The target is a YdhG-like domain-containing protein from a Candidatus Lokiarchaeota archaeon.

Target sequence: MSKEVEKYLKKLSSPQKELSERLRFIIKSEFPEIEEKMKYGVPYYDNLFYIVGLKTSVNLGFSIKDLTPDEIALFQGTGKTTRHLKYEKVEDINEEKVRSLLHLVYNKSQLPKSD

Starting minibinder: NEDEYFLDKFEKEVLSKLLKDISKKELEELLAAAVFYYFYSQGNDIDEEEMDEILKQVRGFSNKQIKKAIRKVMKKAENGLTFKDALKIIKEVR

Backbone model:
Amino acid sequence: MSKEVEKYLKKLSSPQKELSERLRFIIKSEFPEIEEKMKYGVPYYDNLFYIVGLKTSVNLGFSIKDLTPDEIALFQGTGKTTRHLKYEKVEDINEEKVRSLLHLVYNKSQLPKSD
Amino acid sequence: NEDEYFLDKFEKEVLSKLLKDISKKELEELLAAAVFYYFYSQGNDIDEEEMDEILKQVRGFSNKQIKKAIRKVMKKAENGLTFKDALKIIKEVR
Repeated sequence: MSKEVEKYLKKLSSPQKELSERLRFIIKSEFPEIEEKMKYGVPYYDNLFYIVGLKTSVNLGFSIKDLTPDEIALFQGTGKTTRHLKYEKVEDINEEKVRSLLHLVYNKSQLPKSD
Repeated sequence: NEDEYFLDKFEKEVLSKLLKDISKKELEELLAAAVFYYFYSQGNDIDEEEMDEILKQVRGFSNKQIKKAIRKVMKKAENGLTFKDALKIIKEVR
């Protein structure tokens, strides 16, 4: 467990702190062996997911490099290598949807890149 | 204004306090995070290739260079910061 990630989370105001803690819990419970570190100034998970506390919201970030256009459309944003789901309230987190999308991205990342 | 308050507070709290307790690698990540913070606060998604290029360009910077780069990036961000702007600033500080 990264002490730097915990330091990041402690500095967040409500509701971003609770949002981020909930999303972190979902990620780590779904992938108990996932590598958690600070990267680009935010919590990152196996270079596939990230959590960003914003002024009034939290973004859960996802790598889209291995996804098809139809799969990318399940996410918000316009990024070239990552997209996100934005949350403003803890009750807006659909845990089943989050876990499903985490697995989509993770499973795609495990496929051979040469094909 | 809110942007000026954040820049001043960020400089005082982040640069002065963290420089005593962080490694050079962590400080380079902090510069990248400062650039990302301004991109992301405008609703942008992380562009990993751009962020990795920034980290590559700042590798080996002294603490003084990193502080100068962060201040310039934050100042430029008042008028909209692009990736090319960030790279230009980093190269000027090198």

All structures and binding effects here were predicted from computer models of the complex, not measured.

## I46F

The I46F variant was predicted to bind on par with the starting design. The binder's loop residue Ile46 had nestled against target Tyr40, Tyr44 and Tyr50. Phenylalanine kept only Tyr40 of these, along with a backbone hydrogen bond to target Thr82. Another hydrophobic side chain seemed acceptable here, but isoleucine stayed.

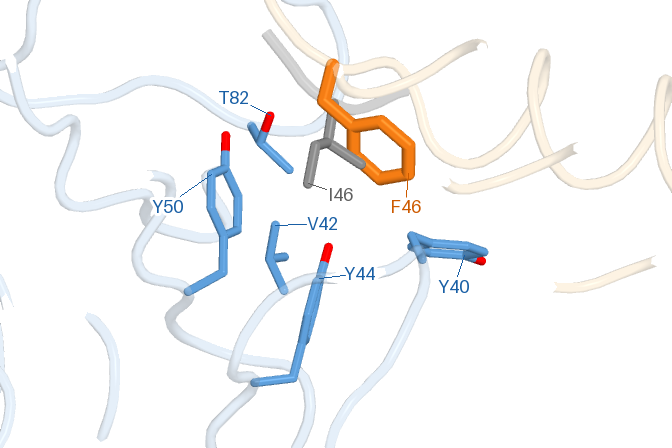
I46F near target Tyr40, Tyr44, Tyr50 and Thr82, with the old side chain gray, the new one orange and target residues blue. These views use one predicted model apiece and draw its polar contacts as dashes; only those that persist from model to model count as bonds in the text.

## N44K

With N44K in the binder, predicted affinity rose. Asn44, in the same loop, had no lasting contact, and lysine only grazed target His84. Elsewhere, binder Phe36 gained contact with target Tyr40, and binder Glu26 no longer sat near the like-charged target Glu4. The benefit may have been indirect. This variant became the working design.

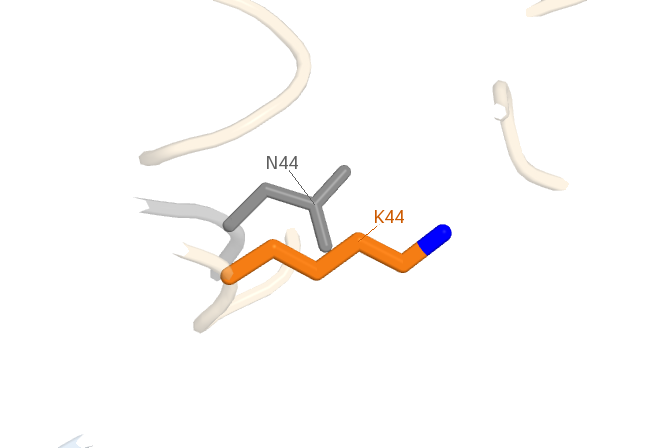
N44K, with no target residue close enough to be drawn.

## I46R

The I46R variant was expected to bind far less tightly than the working design. Ile46 had leaned on target Tyr40 while its backbone bonded to target Thr81 and Thr82. With arginine, the complex could not be modelled reliably. A charged group probably suited this aromatic patch much less than isoleucine or phenylalanine did.

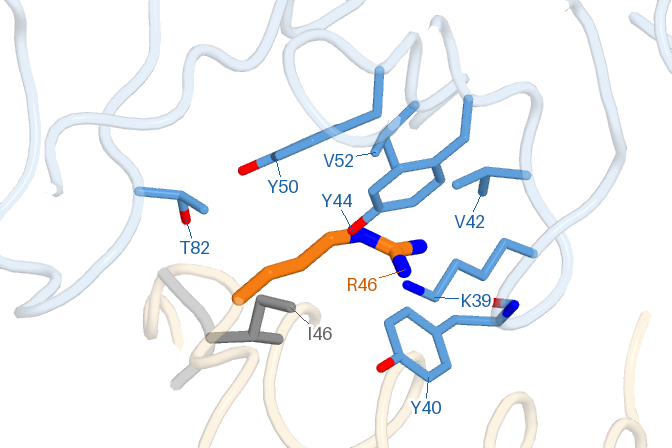
I46R among target Lys39, Tyr40, Tyr44, Tyr50 and Thr82.

## K44F

Following K44F, predicted binding was reduced. Phenylalanine lost the light touch on target His84, the binder settled differently, and its Lys9 let go of target Lys11. With nothing to bury against, the ring probably offered little, though local contacts hardly explained the preference for lysine. Lys44 stayed.

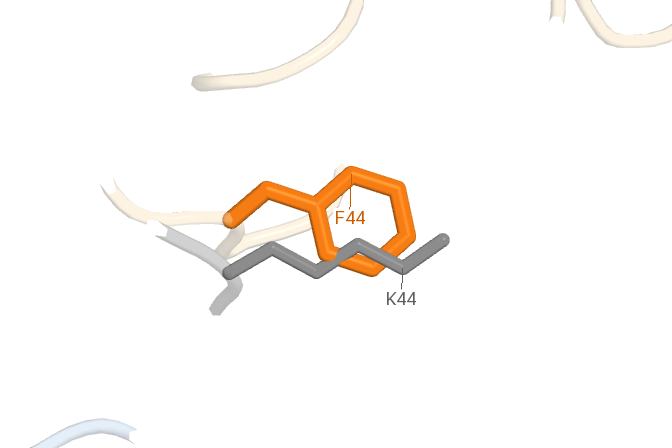
K44F, with no target residue within drawing range.

## Y40D

Y40D was computed to be neutral for binding. The binder's own Tyr40, on its second helix, had hydrogen-bonded to target Tyr50 and Thr82 and lain against target Val52 and Leu54. Aspartate kept none of this, although binder Tyr37 picked up target Val52. The ring apparently contributed less than its contacts suggested. The substitution was not kept.

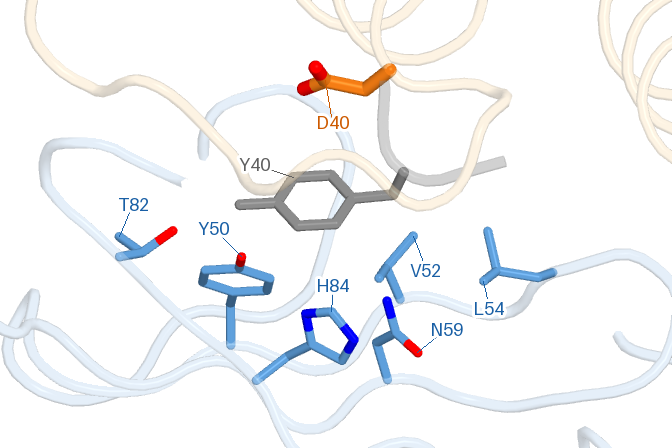
Y40D beside target Tyr50, Val52, Leu54 and Thr82.

## I46Q

For I46Q, the predicted change in binding was a large decrease. Glutamine retained the backbone hydrogen bond to target Thr82 but lost contact with target Tyr40. Since neutral glutamine and charged arginine both fared badly while phenylalanine was tolerated, the position appeared to need a hydrophobic side chain.

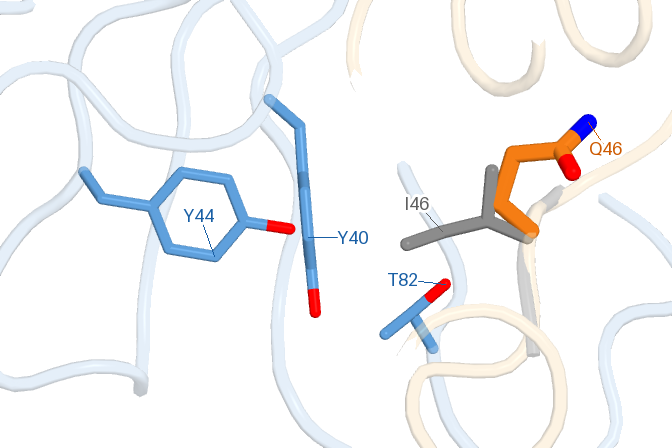
I46Q next to target Tyr40, Tyr44 and Thr82.

## D3V and Y40N

The variant combining D3V and Y40N was predicted to bind more tightly than the working design. Binder position 3 made no lasting contact before or after. Asn40 stayed against target Val52 and hydrogen-bonded to target Asn59, a natural partner for an amide. The binder also repositioned, bringing its Glu2 and Tyr5 to target Lys55. This variant could not separate the two substitutions, and both entered the working design.

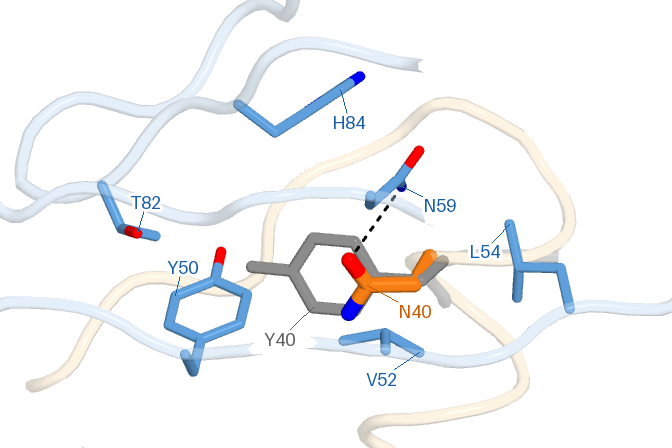
Y40N near target Tyr50, Val52, Leu54 and Asn59.

## Y37E

When Y37E went into the binder, modelled affinity fell. Tyr37, on the second helix, had rested on target Leu54, whereas glutamate met target Val42. The hydrogen bond from binder Asn40 to target Asn59 also disappeared. Losing the ring's cover of Leu54 was a plausible cause, and tyrosine stayed.

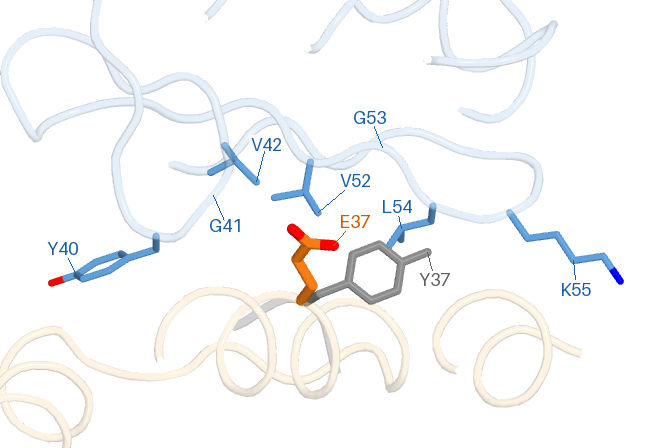
Y37E with target Val42, Val52 and Leu54.

## E2D

The E2D variant was expected to bind as well as the working design. Near the binder's N-terminus, the shorter aspartate preserved the hydrogen bond to the backbone of target Lys55 and leaned on target Leu54 instead of Lys55. Either acid seemed to serve, so Glu2 remained.

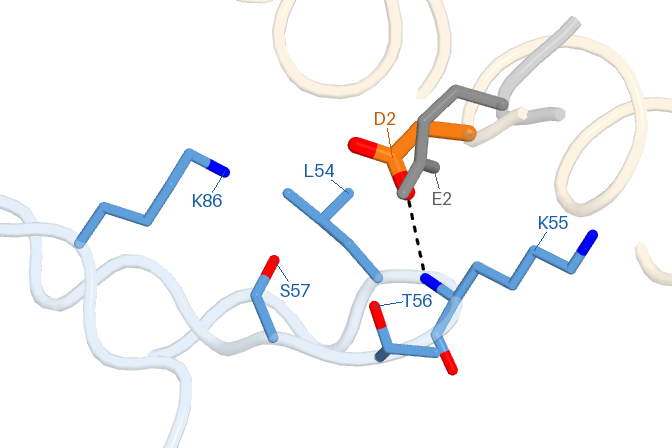
E2D beside target Leu54 and Lys55.

## F6D

Following F6D, predicted binding was greatly enhanced. Phe6, in the binder's N-terminal loop, had no stable partner on the target, and aspartate only brushed target Lys55. Binder Asp8 replaced Glu2 and Tyr5 against that lysine, binder Lys9 regained its hydrogen bond to the backbone of target Lys11, and binder Asn40 reached target Leu54.

Trading an unengaged ring for a negative charge near a lysine may have helped this end of the binder settle. Asp6 joined the working design.

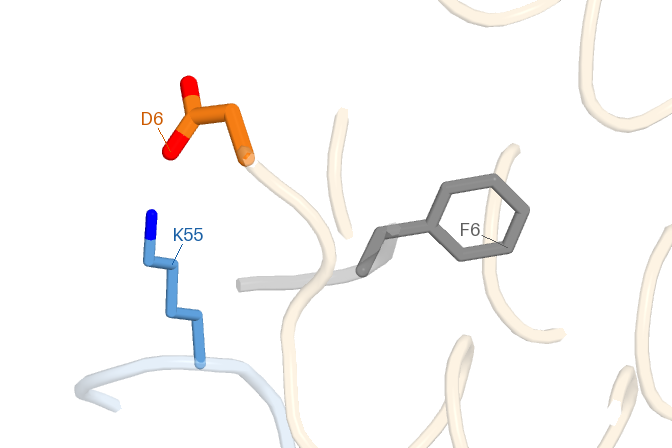
F6D near target Lys55, with the old binder laid onto the new pose.

## N40Y

N40Y, which restored the original residue, was computed to be strongly unfavorable for binding. Like asparagine, tyrosine contacted target Val52 and Leu54 and hydrogen-bonded to target Asn59, but the backbone bond to Asn59 was lost. The binder moved, and its Asp8 and Lys9 released target Lys55 and Lys11. The compact amide probably fitted this arrangement better than a bulky ring. Asn40 stayed, now supported by a single-substitution comparison.

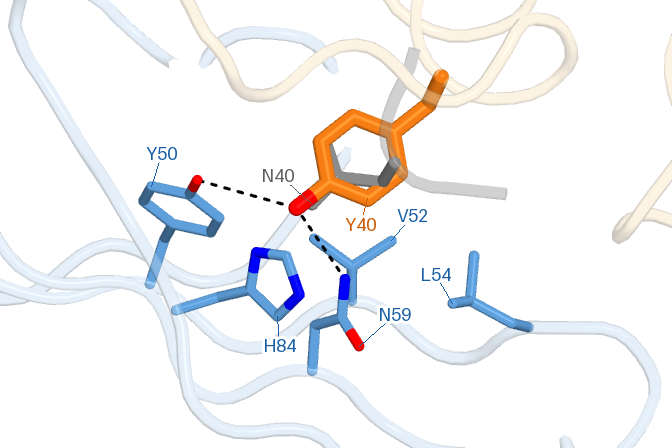
N40Y among target Val52, Leu54 and Asn59.

## E13I

For E13I, predicted binding showed a large decrease. Glu13, on the binder's first helix, had formed a salt bridge with target Lys11. Isoleucine could not pair with that charge and found no other partner. The bridge appeared to matter in this design, and glutamate was retained.

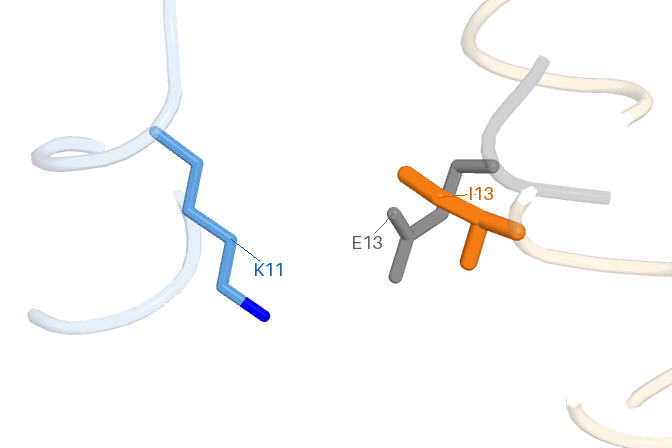
E13I opposite target Lys11.

## G43A and E48R

The variant with G43A and E48R was predicted to bind more loosely than the working design. In the binder's loop, alanine skimmed target Gly77 and His84 much as glycine had. On the third helix, arginine replaced Glu48's salt bridge to target Lys39 with a pairing of like charges. Repulsion was a plausible cause, but alanine could also have strained the loop. Neither substitution was kept.

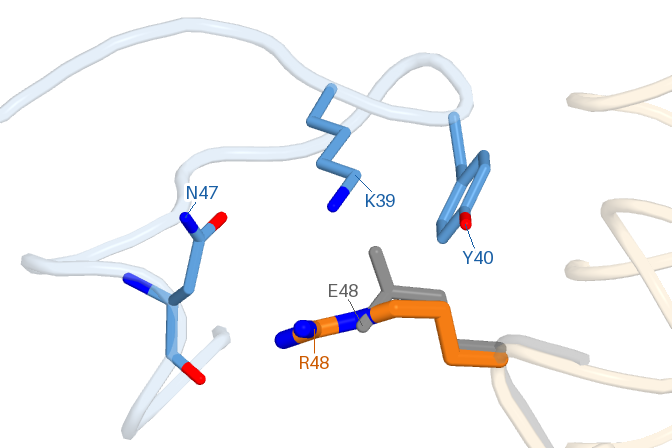
E48R near target Lys39 and Tyr40.

## D45N

With D45N in the binder, computed affinity held. Like the loop's original aspartate, asparagine hydrogen-bonded to target His84 and the Thr78 backbone, and lay against target Thr82 and Arg83. It gave up target Gly79 but gained a bond to target Tyr50. Shape and hydrogen bonding seemed to matter more than charge. Asp45 stayed.

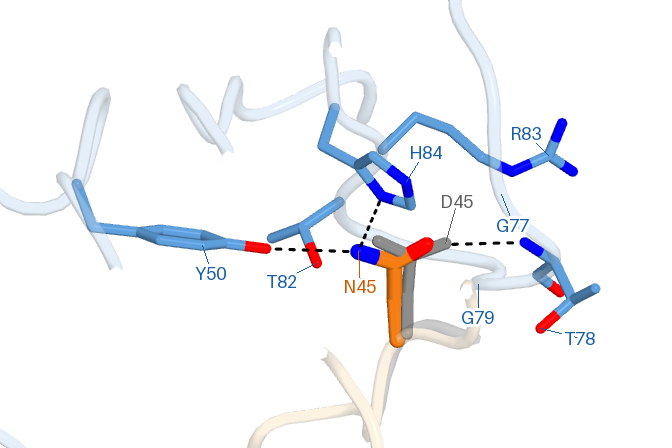
D45N with target Tyr50, Thr78, Gly79, Thr82, Arg83 and His84.

## A32W and E48M

The variant carrying A32W and E48M was expected to bind far less tightly than the working design, and it gave no trustworthy model of the complex. Binder Ala32 had just reached target Tyr40, so tryptophan may have crowded that spot, while methionine could not keep Glu48's salt bridge to target Lys39. Either or both could have been responsible, and both were dropped.

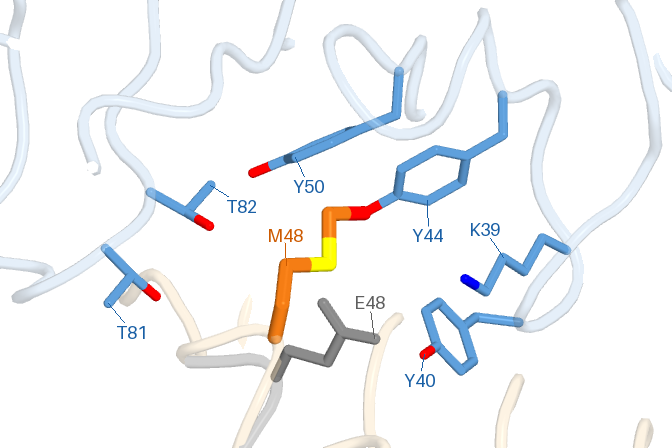
E48M near target Lys39, Tyr40 and Tyr44.

## F36M

Following F36M, predicted binding was essentially unaltered. Phe36, on the binder's second helix, had spanned target Tyr40, Val42, Tyr44, Tyr50 and Val52. Methionine kept Tyr40 and Tyr50, while binder Ala32 and Ala33 closed in on target Tyr40 and Gly41. A flexible hydrophobic side chain apparently sufficed, but Phe36 was retained.

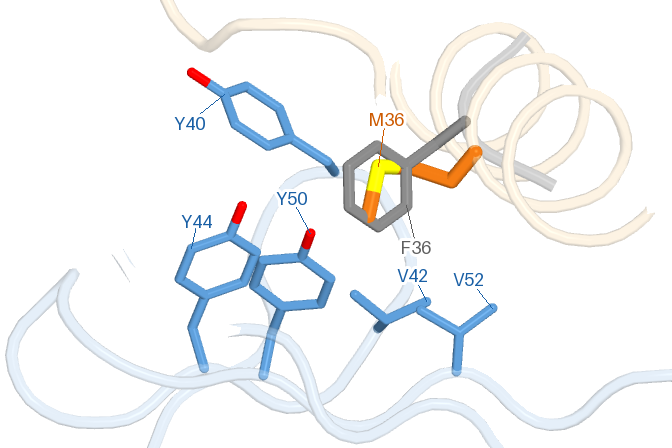
F36M against target Tyr40, Val42, Tyr44, Tyr50 and Val52.

## Y37L

Y37L was computed to be strongly unfavorable for binding. Leucine lost tyrosine's contact with target Leu54, as did binder Asn40, and binder Asp8 and Lys9 came away from target Lys55 and Lys11. Since glutamate had also fared poorly, the position seemed to need tyrosine's reach or flat ring, rather than hydrophobicity alone. Tyr37 stayed.

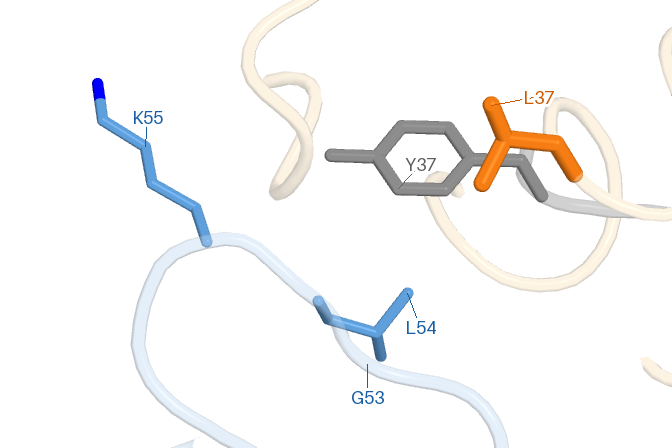
Y37L beside target Gly53, Leu54 and Lys55.

## What this target wants

The best design carried D3V, F6D, Y40N and N44K. It was predicted to bind far better than the start, with a confidently modelled interface.

Final sequence: NEVEYDLDKFEKEVLSKLLKDISKKELEELLAAAVFYYFNSQGKDIDEEEMDEILKQVRGFSNKQIKKAIRKVMKKAENGLTFKDALKIIKEVR

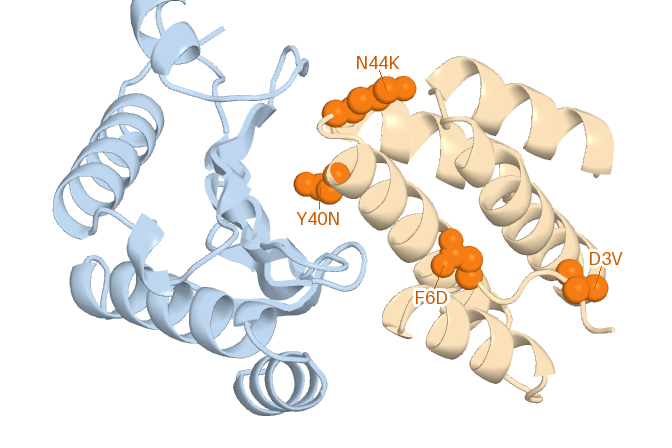
The final complex, with the target pale blue, the binder pale orange and side chains that differ from the start as orange spheres.

The predictions favored hydrophobic cover for the target's patch of tyrosines and valines around Tyr40 and Val52. Phenylalanine or methionine served at binder position 36, with binder Met51 also against target Tyr40. Binder position 46 accepted isoleucine or phenylalanine, though it had no lasting contact in the final model. Beside that patch, the models preferred binder Tyr37 against target Leu54 and a compact binder Asn40 bonding to target Asn59.

Around this core, they favored acids facing the target's lysines: binder Glu13 at Lys11, Asp6 and Asp8 near Lys55 and, less certainly, Glu48 at Lys39. The binder's loop held the target's Thr78 to His84 stretch through Asp47 and either aspartate or asparagine at position 45, with lysine preferred at 44.

In the binder, the predictions argued against polar side chains at 46, glutamate or leucine at 37, phenylalanine at 6 or 44, a return to tyrosine at 40, and giving up the salt bridge at 13.